The binder covered a largely helical surface of ribosomal-protein-S5p-alanine acetyltransferase from Vibrio, along with nearby loop and strand residues. It was an antibody Fv, numbered here sequentially along each chain. All structures and binding effects were computed, and none was measured.

Target: MGAKRDAGFFQVDTWASKLLKLEELHRLGLAYYCLIFDADTKEMKGTVSFSNLVRFPFHSCNLGYSLAEDAQGQGYMRRALSMAIPYMFEYQNMHRIAASYMPHNKRSEAVLENMGFEREGFAKDYLLINGKWEDHILTSLHNPNWKQA

Starting design: VH: QVQLVQSGAEVKKPGSSVKVSCKASGGSIEHVRIGWVRQAPGQGLEWVGSVFPFRDTSNYARKFQGRVTITADKSSNIAYMELTSLRFEDTAVYYCARQAMFRFSEEGISALFALDVWGQGTTVTVSS VL: QSALTQPPSASGSPGQSVTISCTGTYNDVGAYAGVSWYQQHAGKVPKLMIFEDSKRPSGVPDRFSGSKSGNTASLTVSGLQAEDEADYYCSSNNVVTMKTVFGGGTKLTVL

At the start, heavy-chain Phe52, Phe54 and Phe102 lay against target Tyr91, while heavy-chain Arg33 and Asp56 formed salt bridges with target Glu90 and Lys147, respectively. Light-chain CDR-L3 ran from target Ser82 to Asn145.

## Design 1

Heavy-chain Arg33Lys/Ile109Val made predicted binding much weaker. Arg33 had paired with target Glu90, and Ile109 had grazed target Met83. Lysine keeps the charge but has less reach and fewer hydrogen-bonding options, which may have mattered. The variant could not be placed reliably, so its contacts were unknown.

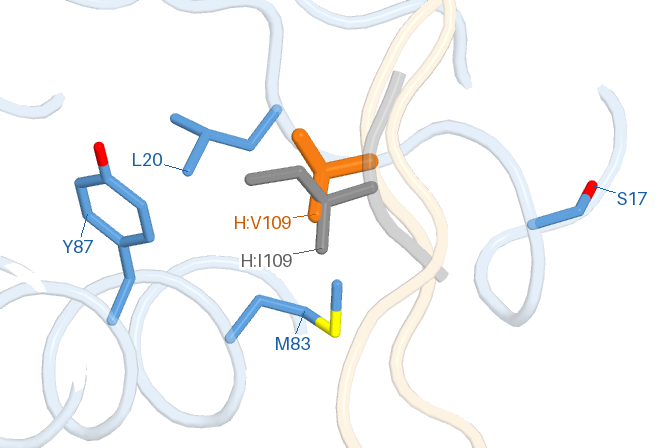
Heavy-chain Ile109Val near target Leu20, Met83 and Tyr87, with the old side chain gray, the new one orange and target residues blue. The close-ups each come from a single predicted structure, whose polar contacts are dashed; only those that persist from model to model count as bonds in the text.

## Design 2

With heavy-chain Gly108Tyr and light-chain Val29Lys, predicted affinity was higher. Neither original residue had a steady target contact, nor did Tyr108, but Lys29 formed a salt bridge with target Glu118. As the binder shifted, light-chain Ala31 met target Met115 and light-chain Tyr26 left target Asn114. The charge pair was a plausible but untested cause. This became the working design.

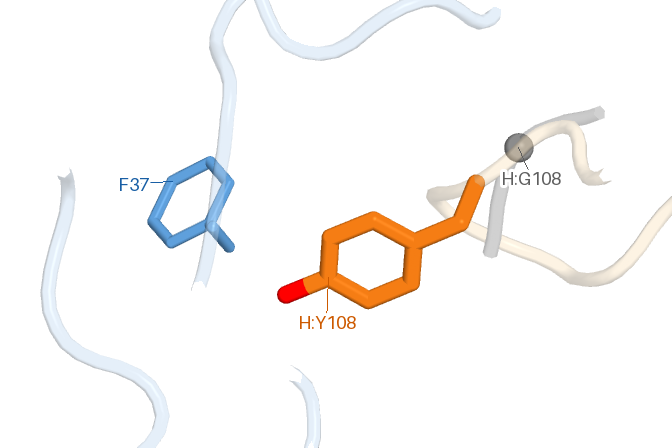
Heavy-chain Gly108Tyr, shown with target Phe37.

## Design 3

Light-chain Gly30Arg/Thr97Ile had a negative predicted effect. Gly30 had brushed target Asn114, Met115 and Gly116, whereas arginine brushed only Asn114. Ile97 kept threonine's contact with target Pro144 and its backbone hydrogen bond to target Asn145. These small differences did not clearly explain the loss.

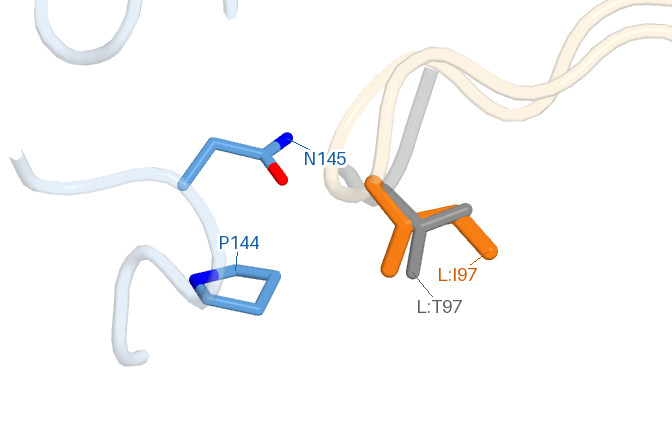
Light-chain Thr97Ile beside target Pro144 and Asn145.

## Design 4

Predicted binding was much weaker with heavy-chain Phe54Ile and light-chain Val96Ser. Phe54 had rested against target Tyr91, a contact isoleucine lost. Ser96 still met target Phe89 and Leu141, but offered this hydrophobic patch a small polar side chain. Either loss of nonpolar surface could have contributed.

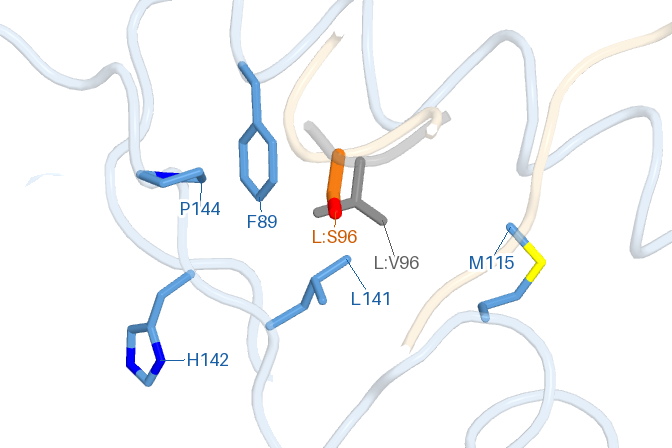
Light-chain Val96Ser with target Phe89, Leu141 and Pro144.

## Design 5

Light-chain Gly30Phe/Val96Pro gave much lower predicted affinity. Phe30 only skimmed target Asn114, and Pro96 traded valine's packing against target Phe89 and Leu141 for glancing contacts. Proline's constrained ring may have fitted this patch poorly. A new backbone hydrogen bond between light-chain Ala31 and target Asn114 did not compensate.

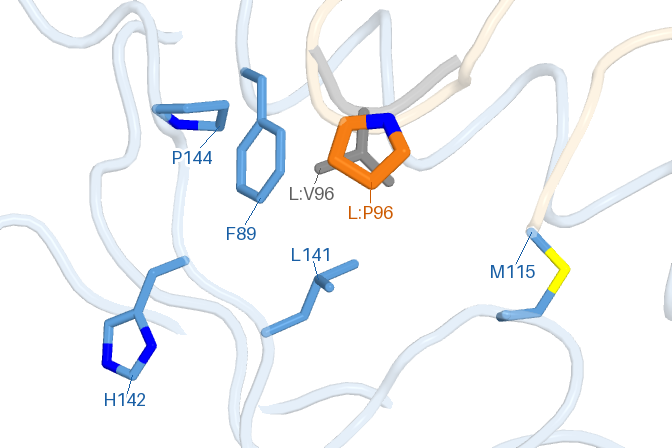
Light-chain Val96Pro with target Phe89, Leu141 and Pro144.

## Design 6

The predicted effect of heavy-chain Phe52Asp/Arg98His/Phe104Lys was negative. Phe52 had covered target Glu90 and Tyr91, while aspartate put a negative charge beside Glu90, probably repelling it. Heavy-chain His31 and Phe54 also lost their packing with Tyr91. Position 104 went from grazing Tyr91 to lying against target Arg5, and position 98 still had no steady contact.

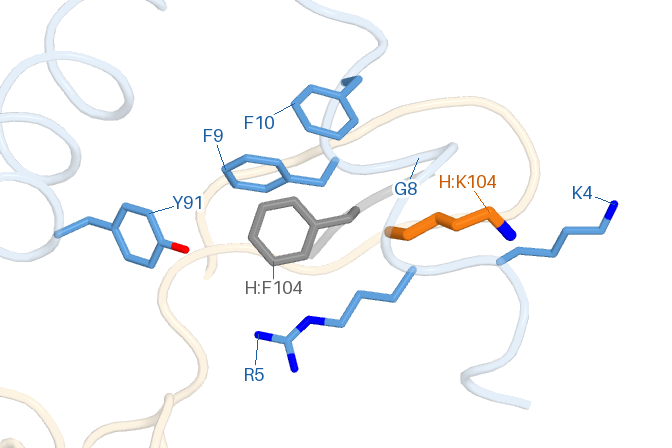
Heavy-chain Phe104Lys with target Arg5, Phe9 and Tyr91.

## Design 7

Heavy-chain Thr57Leu/Ser58Asp/Asn59Arg weakened predicted binding. Leu57 kept threonine's contact with target Lys147 and added Glu90. Ser58 and Asn59 had both grazed target Asn145; now Asp58 grazed Lys147, and Arg59 met Asn145 and formed a salt bridge with Glu90. Light-chain Thr97, however, left target Pro144. Since heavy-chain Arg33 already paired with Glu90, another arginine may have added little.

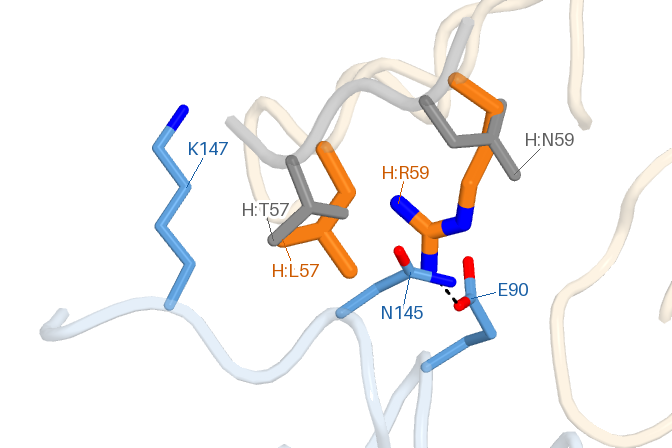
Heavy-chain Thr57Leu/Asn59Arg with target Glu90, Asn145 and Lys147.

## Design 8

Predicted affinity was essentially unchanged by heavy-chain Arg98Glu/Glu106Lys. Neither position held a steady target contact before or after, which may explain why reversing both charges was tolerated. Heavy-chain Arg55 gained a salt bridge to target Glu90, and light-chain Val96 lost target Phe89. The mutations were not kept.

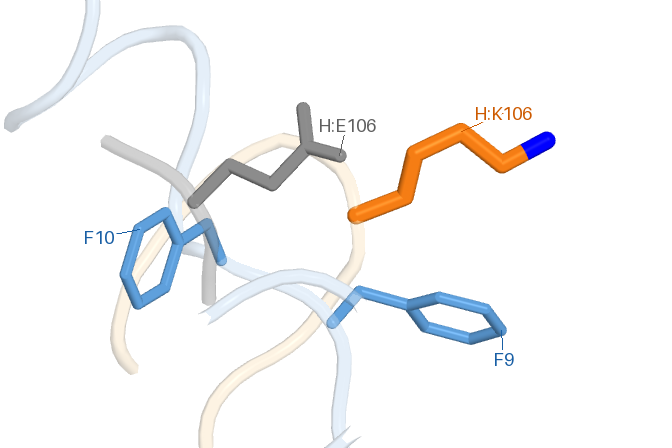
Heavy-chain Glu106Lys with target Phe9 and Phe10, the old binder superimposed on the new pose.

## Design 9

Combining heavy-chain Asn59Leu with light-chain Val95Tyr lowered predicted affinity. Position 59 still only brushed target Asn145. Tyr95 retained valine's contacts with target Ser82 and Pro86, added Ile85 and Met115, and hydrogen-bonded to the Met115 backbone. Light-chain Ala31 lost Met115, so the larger ring may have displaced a neighbor in making its own contacts.

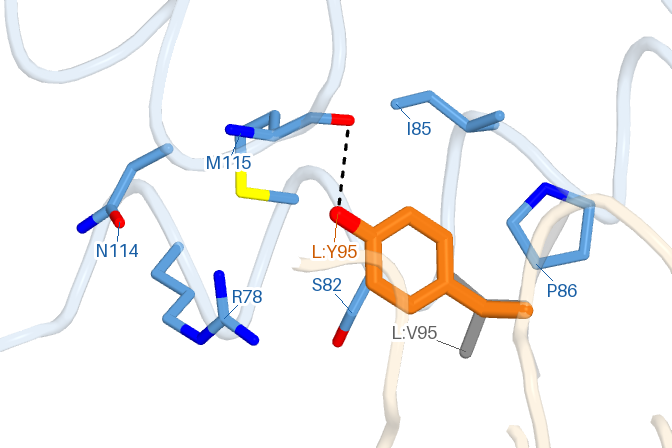
Light-chain Val95Tyr among target Ser82, Ile85, Pro86 and Met115.

## Design 10

Heavy-chain Arg55Asp/Phe104Leu had a strongly negative predicted effect. Arg55 had hydrogen-bonded to the target Tyr91 backbone and rested against Asn93, while Phe104 had only grazed Tyr91. No dependable pose emerged. A short acidic side chain near target Glu90 was the likelier problem, though the mutations were not separated.

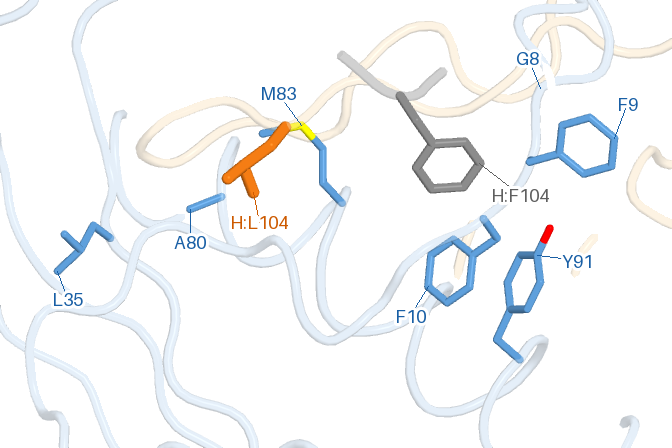
Heavy-chain Phe104Leu with target Phe9, Phe10 and Tyr91, the variant superimposed on the earlier design's pose.

## Design 11

Heavy-chain Ala100Pro/Tyr108Gly with light-chain Lys29Val left predicted binding about the same. Pro100 and Gly108 brushed target Tyr91 and Gln11, respectively, where their predecessors had no steady contact. Val29 lost the salt bridge to target Glu118, while heavy-chain Arg55 gained one to Glu90. Both mutations from design 2 had been undone without clear cost, so either other changes compensated or their benefit was uncertain. The working design retained Tyr108 and Lys29, and Pro100 was dropped.

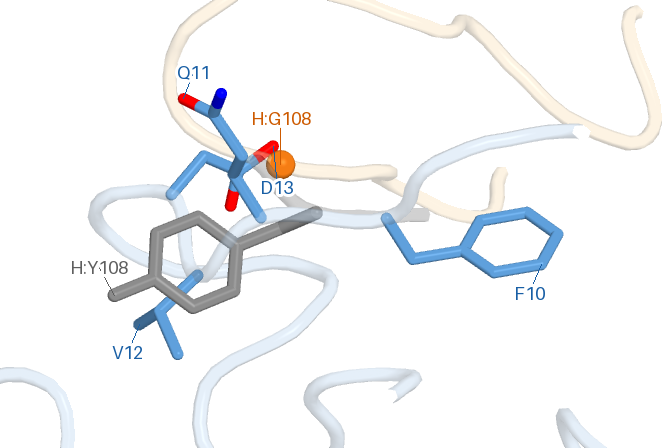
Heavy-chain Tyr108Gly near target Phe10, Gln11 and Val12, the old binder superimposed on the new pose.

## Design 12

Predicted affinity fell with heavy-chain His31Trp/Ala111Tyr and light-chain Ala31His. Trp31 kept the packing and backbone hydrogen bond with target Tyr91 but lost histidine's additional hydrogen bond. Tyr111 lost alanine's contact with target Met83, perhaps being too bulky to sit there. Light-chain position 31 stayed against target Met115.

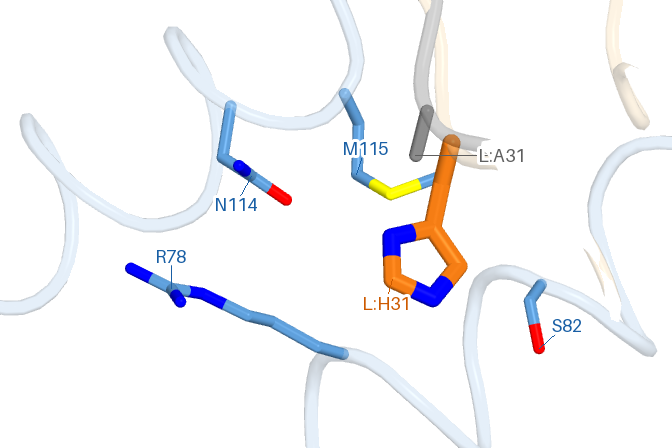
Light-chain Ala31His with target Arg78, Asn114 and Met115.

## Design 13

Heavy-chain Phe52Leu/Phe113Glu plus light-chain Gly30Arg produced weaker predicted binding. Leu52 preserved the contacts with target Glu90 and Tyr91. Light-chain Arg30 went beyond glycine's glancing contacts, meeting target Glu113 and Asn114 and hydrogen-bonding to the Glu113 backbone. Heavy-chain Glu113, however, only skimmed target Arg79 and Ser82, whereas phenylalanine had covered Pro86. Losing that nonpolar contact may have outweighed the gains.

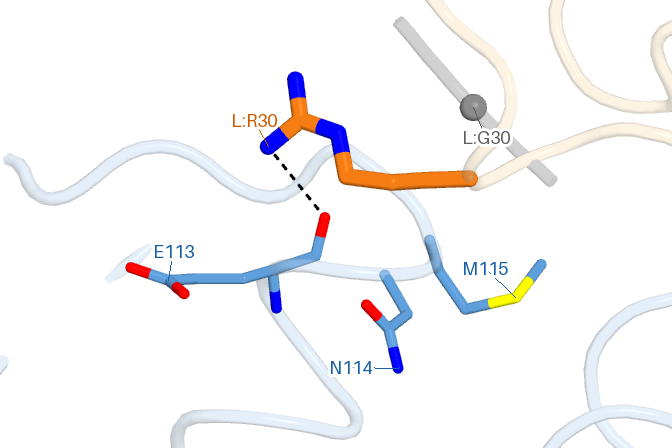
Light-chain Gly30Arg with target Glu113, Asn114 and Met115, the old binder superimposed on the new pose.

## Design 14

For heavy-chain Arg98Asn/Phe104Glu/Glu106Gln, predicted binding was stronger. Phe104 had only grazed target Tyr91, but glutamate formed a salt bridge with target Lys21 and both hydrogen-bonded to and lay against Tyr87. Positions 98 and 106 had lacked steady contacts; now Asn98 met target Phe10 and Gln106 brushed Lys21. The binder shifted, bringing heavy-chain Val2 and Val32 against target Phe9 and taking heavy-chain Met101 off Glu90. Glu104 offered the clearest chemical rationale, but its contribution was not isolated. All three mutations entered the working design.

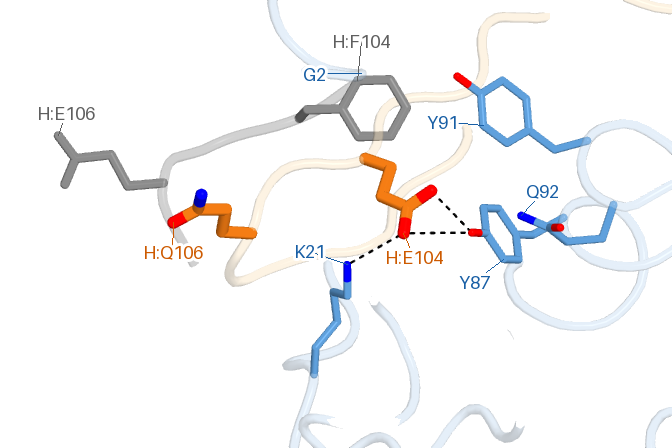
Heavy-chain Phe104Glu/Glu106Gln with target Lys21, Tyr87 and Tyr91, the old binder superimposed on the new pose.

## What the predictions favor

Design 14 was the best overall, with much higher predicted affinity than the start and a moderately confident modelled interface. It carried heavy-chain Arg98Asn/Phe104Glu/Glu106Gln/Gly108Tyr and light-chain Val29Lys.

Final design: VH: QVQLVQSGAEVKKPGSSVKVSCKASGGSIEHVRIGWVRQAPGQGLEWVGSVFPFRDTSNYARKFQGRVTITADKSSNIAYMELTSLRFEDTAVYYCANQAMFRESQEYISALFALDVWGQGTTVTVSS VL: QSALTQPPSASGSPGQSVTISCTGTYNDKGAYAGVSWYQQHAGKVPKLMIFEDSKRPSGVPDRFSGSKSGNTASLTVSGLQAEDEADYYCSSNNVVTMKTVFGGGTKLTVL

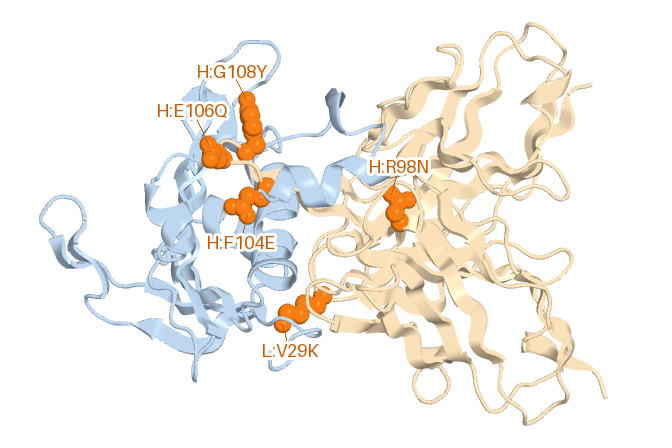
The final complex, with the target pale blue, the binder pale orange and side chains that differ from the start as orange spheres.

The predictions favored aromatic cover for the target's Pro86–Tyr91 stretch from heavy-chain Phe52, Phe54, Phe102 and Phe113, with heavy-chain His31 hydrogen-bonding to Tyr91. Around this core, heavy-chain Arg33 paired with target Glu90, Asp56 with Lys147 and Glu104 with Lys21, while Arg55 bonded to the Tyr91 backbone. The pairing of light-chain Lys29 with target Glu118 was of less certain value. In the final model, the heavy chain also gave target Phe9 and Phe10 largely nonpolar cover and formed backbone hydrogen bonds with the strand at Leu19 and Lys21.

Compact nonpolar side chains were favored at light-chain 95 and 96, facing target Pro86 and Leu141, and at heavy-chain 111, facing Met83. Since every design combined mutations, the cautions were tentative: avoid acids near target Glu90, bulky replacements for light-chain Gly30, and polar substitutes for the hydrophobic residues covering target Pro86, Tyr91 and Leu141.